Designing a minibinder against archaeal 30S ribosomal protein S17P

Target, 30S ribosomal protein S17P: MKNEKITPRGRILKGRLVKRDAFGSATVKVEHIHYIRKYERYETRTSKIRVHNPKEIDAKVGDIVKIHECKPISKTKHFIITEIIKK

Starting binder: DSMKDRLIRLLRRLAEEIELLDEEEGYAEYLVRFRGREVIVILEEDEDGNVDIFVTSEDDRILRLFKREFARFLENGGEVDEEEVRRFLRQ

Computed backbone of the complex, before any changes:
Amino acid sequence: MKNEKITPRGRILKGRLVKRDAFGSATVKVEHIHYIRKYERYETRTSKIRVHNPKEIDAKVGDIVKIHECKPISKTKHFIITEIIKK
Amino acid sequence: DSMKDRLIRLLRRLAEEIELLDEEEGYAEYLVRFRGREVIVILEEDEDGNVDIFVTSEDDRILRLFKREFARFLENGGEVDEEEVRRFLRQ
Repeated sequence: MKNEKITPRGRILKGRLVKRDAFGSATVKVEHIHYIRKYERYETRTSKIRVHNPKEIDAKVGDIVKIHECKPISKTKHFIITEIIKK
Repeated sequence: DSMKDRLIRLLRRLAEEIELLDEEEGYAEYLVRFRGREVIVILEEDEDGNVDIFVTSEDDRILRLFKREFARFLENGGEVDEEEVRRFLRQ
């Protein structure tokens, strides 16, 4: 399966599920450091990404999940949970 | 050597166990164990030498320890500091 690679069609990210609701929406926290070689500077970021949590997966708060960029499900959801990596 | 390679060397010093899960040009993903917890680290490096580090763990304290050590390493120009490694390993 090709959805496990970072660079192919659509982003694949991993993070911790921090919020979910009964309507199949969830929020995944992704911790990130960006280093810019030219300026020898780094920036730390915490992204909270709205995702679709399919009924078949039903990830819970605290789970480490894989998320994959997809066609927008709504104005704010461009990612879907594809796998629970660790419960 | 590249910043990605330096970060990998640092990660090998911090981890109690480390496993390469995936790699390609400019990309590496590691599963790390520390204090009975797992940390997933993804490193991406572009052609200009910029690096993106993604860190996740089931344990927020362990996640913050790794994220902080990466930041300190970058602040020090990407060089391993033996005293800082020893301090980290006492956590």

All structures and binding effects described here were computed rather than measured.

Candidate 1 made the swaps F70M and L74A in the starting binder, the first parent. Predicted affinity was lower. Both positions lie in helix 2, where L74 had rested against target Y35 and Y42. Alanine only grazed Y35 and I33, and binder A71 also lost Y42. M70 reached target I33 better than phenylalanine had, but apparently could not make up for uncovering the tyrosines.

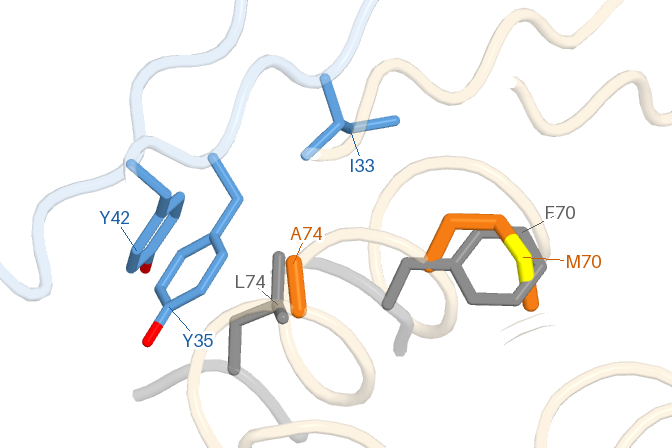
L74A and F70M near target I33, Y35 and Y42, with old side chains in gray, new ones in orange and target residues in blue. Each close-up shows one of several predicted models, with close polar atoms joined by dashes; the text counts only contacts that most of the models share.

Candidate 2 combined N50D in strand 4 with K67R in helix 2, and the pair was predicted to be deleterious. D50 kept the hydrogen bond to the target's R37 backbone and added contact with I36. R67 preserved the salt bridge to target E31 but gave up lysine's contacts with I33, T44 and the R45 backbone. The binder also repositioned, breaking its salt bridges to target K14 and K86, so the cost may have been spread widely.

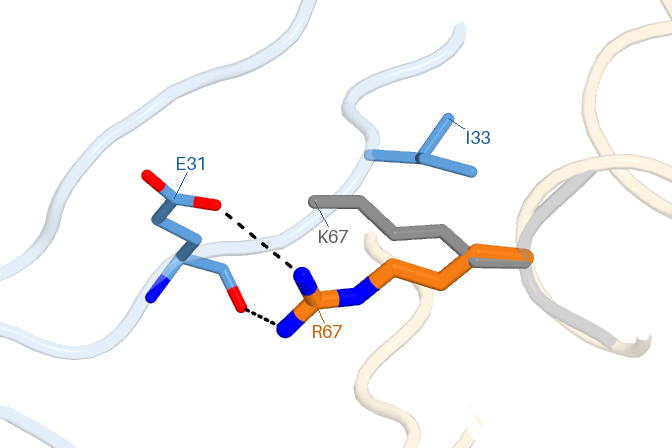
K67R beside target E31 and I33, with the old binder overlaid on the new pose.

With V51S and F54W, both in strand 4, candidate 3 had much lower predicted affinity. S51 retained the backbone hydrogen bond to target Y35 but lost valine's nonpolar contact with that residue. W54 kept phenylalanine's partners, target L13, V30 and H32, and added R11. Exposing Y35 is a plausible cause, though the larger ring may also have fitted poorly.

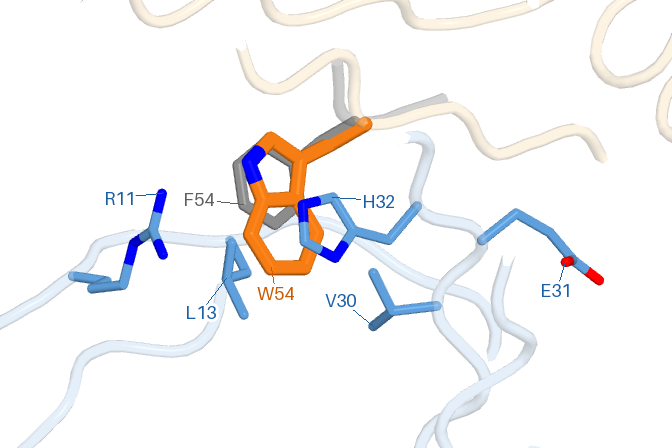
F54W among target R11, L13, V30, E31 and H32.

Candidate 4 carried I53E and T56L, also in strand 4, and was predicted to be strongly deleterious. Glutamate kept the backbone pairing with target I33 but lost the side-chain packing, putting a charge where two isoleucines had met. L56 touched target K14, as threonine had. Between them, binder V55 lost its backbone bond to target E31, suggesting that the strand pairing had loosened.

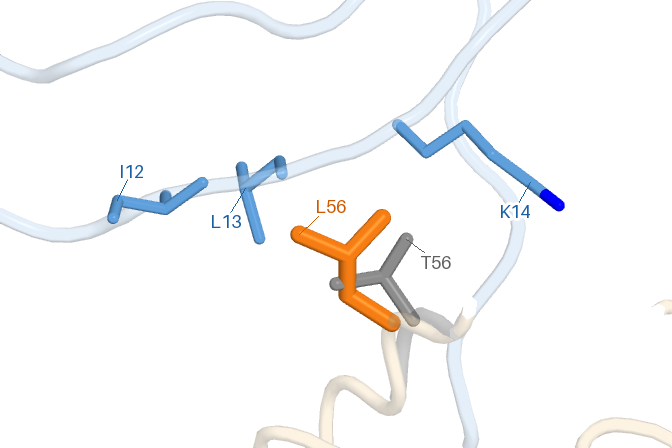
T56L near target I12, L13 and K14, with the old binder overlaid on the new pose.

Y27F in strand 2 and L63P in helix 2 gave candidate 5 a lower predicted affinity. F27 gained a contact with target R11, whereas P63 lost leucine's contact with target E31. Proline lacks the backbone NH used in helical hydrogen bonds and may have disturbed the helix. The binder settled differently, again without its salt bridges to target K14 and K86.

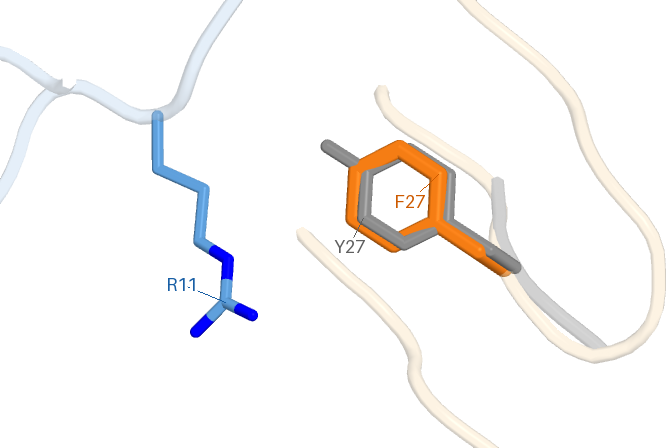
Y27F next to target R11, with the old binder overlaid on the new pose.

Candidate 6 paired D52V with I53S, and predicted affinity fell sharply. D52 had hydrogen-bonded to target H32 and H34, which a valine side chain cannot do, and V52 merely leaned on H34. Serine maintained the backbone bond to target I33 without covering its side chain. Polar and nonpolar character had been exchanged at neighboring strand positions, and probably neither suited its new surroundings.

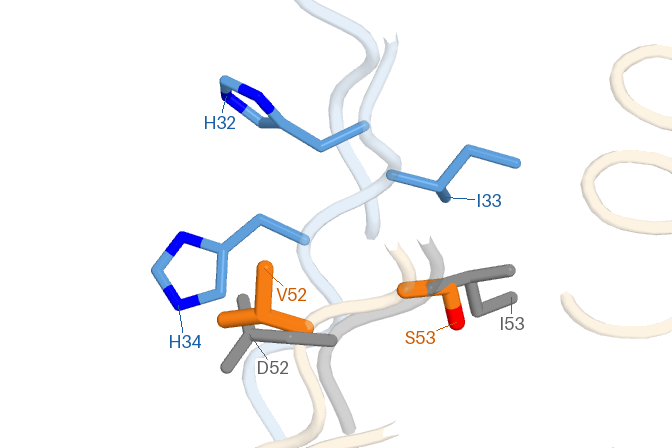
D52V and I53S opposite target H32, I33 and H34.

In candidate 7, T56Y and the loop swap E58F were predicted to be highly deleterious. Both rings reached target I64 while keeping the old contacts with K14 and K86, respectively, and Y56 hydrogen-bonded to the K14 backbone. However, binder V55 lost its backbone bond to target E31, and V51 came away from the Y35 side chain. The added bulk may have been accommodated at the expense of strand pairing.

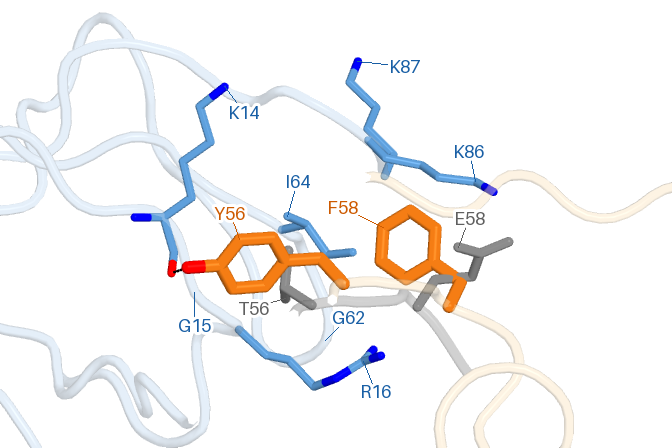
T56Y and E58F near target K14, G15, R16, G62, I64, K86 and K87.

Candidate 8 introduced T56Q and, in helix 2, D60E. Its predicted affinity was far below the parent's. Q56 touched target L13 and bonded to the K14 backbone, while E60 formed a salt bridge with K14 in place of aspartate's bridge to R16. The binder moved, and its E29 and E38 lost their bridges to target K14 and K86. The longer side chains seem to have favored a poorer placement.

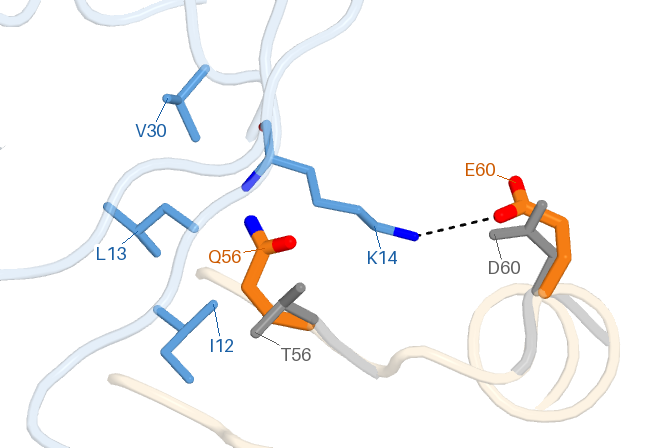
T56Q and D60E near target I12, L13, K14 and V30, with the old binder overlaid on the new pose.

G49A in strand 4 and F70S made candidate 9 strongly deleterious in the prediction. Alanine added contact with target R37, and residue 70 only brushed target I33 before and after. The losses lay elsewhere: binder M3 and V51 stopped packing against target Y35, and L74 left Y42. F70 may support the binder's own fold, or position 49 may need glycine's flexibility, but the pair cannot distinguish these explanations.

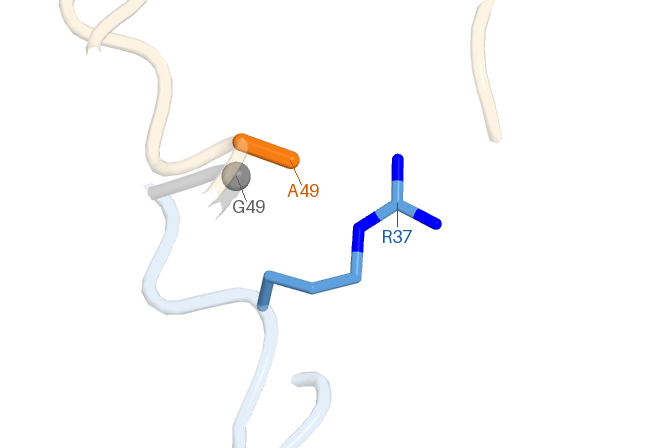
G49A beside target R37.

Candidate 10, with I42T in strand 3 and E58L, was predicted to be neutral. Neither residue at 42 held a steady contact with the target. L58 kept the contact with target K86 and added I64 and a backbone bond to R16, while binder I53 lost its packing against target I33. Gains and losses may have canceled, and the parent was retained.

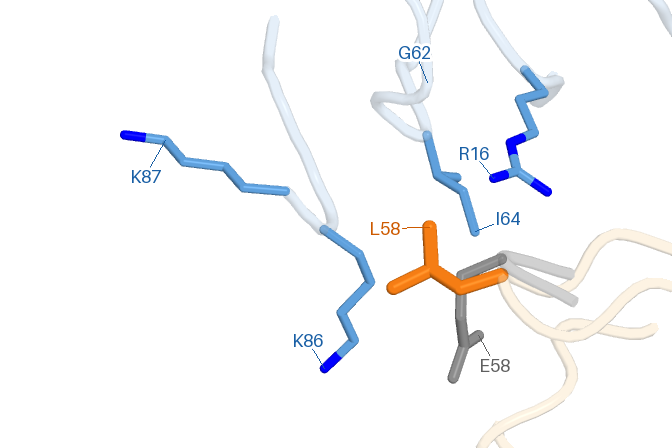
E58L among target R16, G62, I64, K86 and K87.

Candidate 11 brought together T56V and K67M, which were predicted to be beneficial. Valine has nearly threonine's shape, with a methyl replacing the hydroxyl, and it extended the contact from target K14 to G15 and I64. M67 gave up the salt bridge to target E31 and the contacts with T44 and R45, lying along E31, H32 and I33 instead. Nonpolar packing without much added bulk may explain the gain, though neither swap was tested alone. This candidate became the parent.

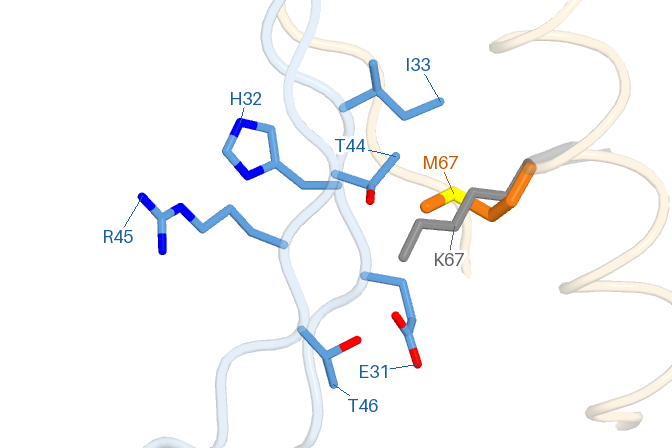
K67M near target E31, H32, I33, T44, R45 and T46.

On that parent, candidate 12 tried V56H and the helix 2 swap E75M, and predicted affinity was much lower. Histidine bonded to the target's K14 backbone but lost G15 and I64. M75 still touched target Y42, without glutamate's hydrogen bond. Binder V55 also lost its backbone bond to target E31, and D60 its salt bridges to R16 and K29, consistent with crowding around position 56.

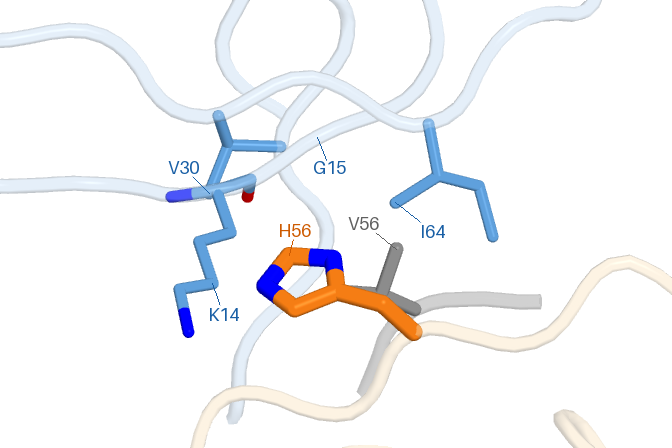
V56H near target K14, G15, V30 and I64.

Candidate 13 combined I53S with L63R and was predicted to be very deleterious. Serine again failed to cover target I33. Arginine replaced leucine's packing against target E31 with a salt bridge, but binder V55 lost its backbone bond to that same residue, and D52 its hydrogen bond to target H32. A new charge pair was apparently poor compensation for weakened strand pairing.

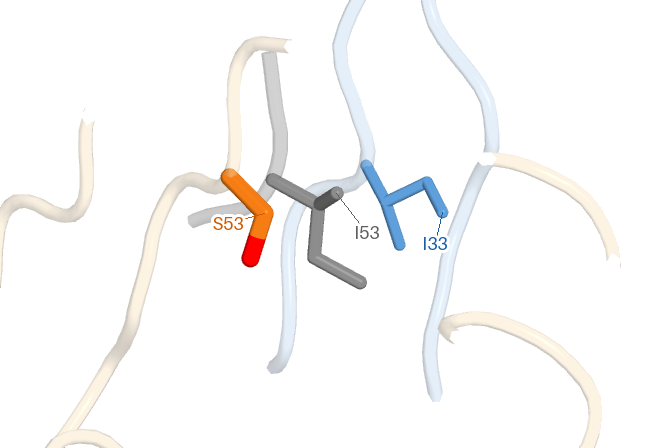
I53S opposite target I33.

For candidate 14, the swaps were V55F in strand 4 and E58Q, and predicted affinity was higher. F55 kept the backbone bond to target E31 and reached I33, which binder M67 no longer touched. Q58 traded the salt bridge with target K86 and the backbone bond to R16 for packing against I64 and K86 and a hydrogen bond to the G62 backbone. Unlike glutamate, glutamine can donate such a bond from its side chain. Either swap could have contributed, and both passed into the new parent.

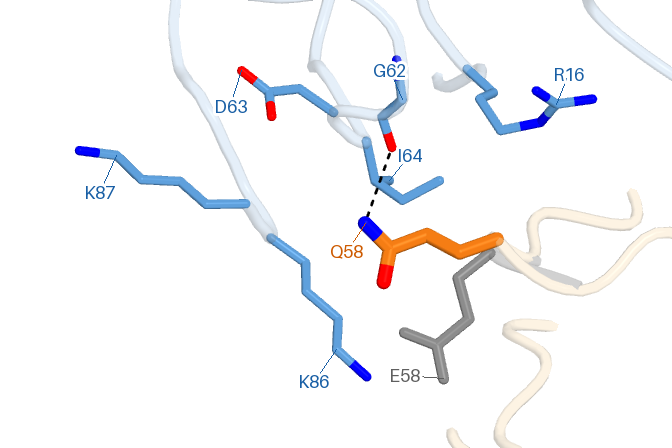
E58Q among target R16, G62, D63, I64, K86 and K87.

Candidate 15 restored two starting residues through V56T and Q58E, a change predicted to be deleterious. T56 touched target K14 and G15 but missed I64. E58 regained its bonds to target K86 and R16 while losing G62 and I64. Since F55 and M67 stayed in place, V56 and Q58 mattered as a pair, perhaps by covering I64, although their separate shares are unknown.

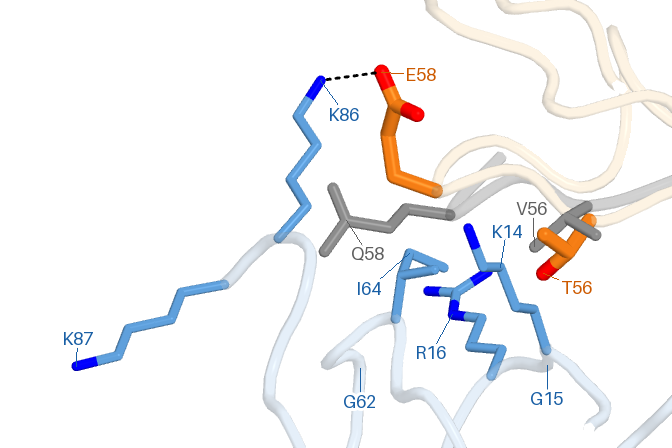
V56T and Q58E near target K14, G15, R16, G62, I64, K86 and K87.

V56W and the adjacent loop swap S57W left candidate 16 with far lower predicted affinity. In the parent, V56 sat against target K14, G15 and I64, and S57 only skimmed R16 and I64. The tryptophan version could not be placed reliably on the target, so its contacts are unknown. Two large rings probably exceeded the available space.

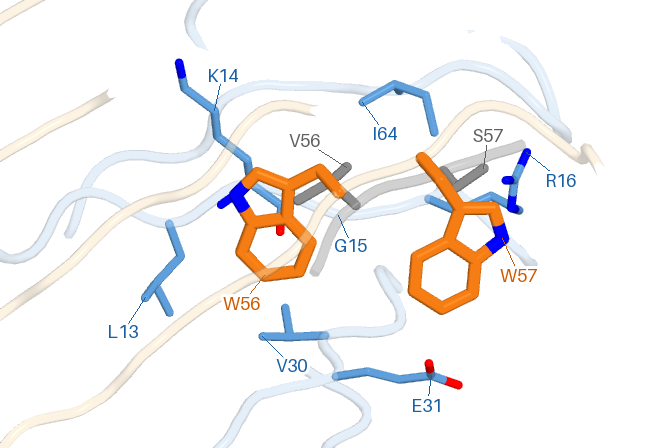
V56W and S57W with target L13, K14, G15, R16, V30, E31 and I64.

Candidate 17 carried D52Y and I53H, predicted to be severely deleterious. Tyrosine lost aspartate's hydrogen bonds to target H32 and H34 and found no lasting partner. H53 held the backbone bond to target I33 but not the side-chain contact. Binder N50 and V51 also lost their bonds to the target's R37 and Y35 backbones, as though that end of the strand had peeled away.

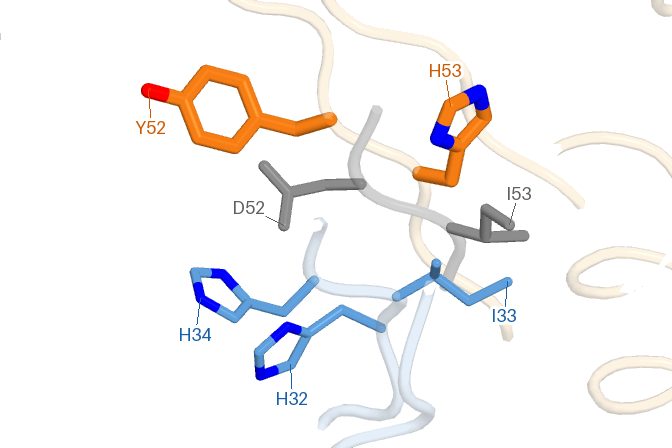
D52Y and I53H opposite target H32, I33 and H34.

Candidate 18 joined I53R to F70A, and predicted affinity dropped steeply. No trustworthy bound arrangement emerged, so new contacts cannot explain the result. In the parent, I53 lay against target I33 and F70 sat just at its edge. Introducing a charge while removing a nearby ring plausibly disrupted this nonpolar cluster.

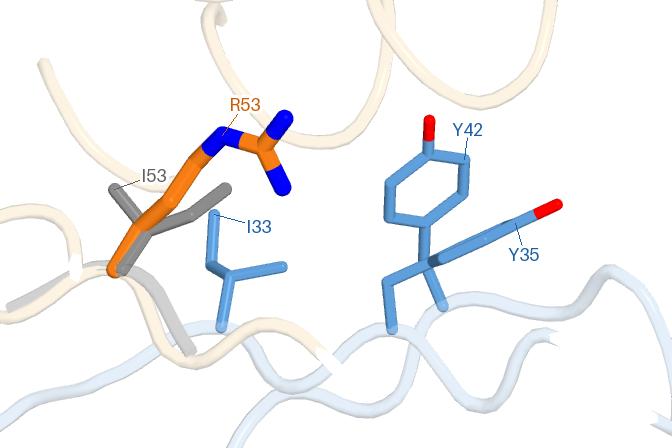
I53R with target I33, Y35 and Y42.

The best design overall was candidate 14, carrying V55F, T56V, E58Q and K67M. Its modelled interface was confident, and its predicted affinity was much higher than the starting binder's.

Final binder: DSMKDRLIRLLRRLAEEIELLDEEEGYAEYLVRFRGREVIVILEEDEDGNVDIFFVSQDDRILRLFMREFARFLENGGEVDEEEVRRFLRQ

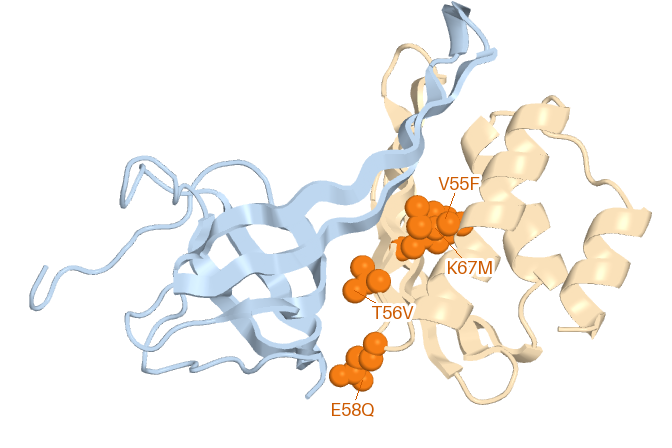
The whole final complex, with the target in pale blue, the binder in pale orange and side chains that differ from the start as orange spheres.

For this target, the predictions favored a binder strand paired with the target's backbone, with binder positions 51, 53 and 55 bonded to Y35, I33 and E31. Along that strand, they favored valine at 51 against target Y35, aspartate at 52 bonding to H32 and H34, isoleucine at 53 against I33, and phenylalanines at 54 and 55, the first over L13, V30 and H32 and the second reaching I33. Beyond these, they preferred a compact valine at 56 together with glutamine at 58, both touching target I64.

In helix 2, the favored design had nonpolar L63 and M67 against target E31, L74 over Y35 and Y42, and E75 hydrogen-bonded to Y42. It also kept F70, despite that residue's slight direct contact. Acidic binder residues E29, E38, E44 and D60 met target K14, K86, R11 and R16, respectively.

The predictions disfavored polar or charged residues at 53, anything larger than valine or threonine at 56, loss of aspartate at 52, small residues at 70 or 74, and proline or arginine at 63. Because every swap came in a pair, the warnings at 53 and 56, which recurred with different partners, are the best supported. Added contacts generally did not raise predicted affinity when they came at the cost of the strand pairing.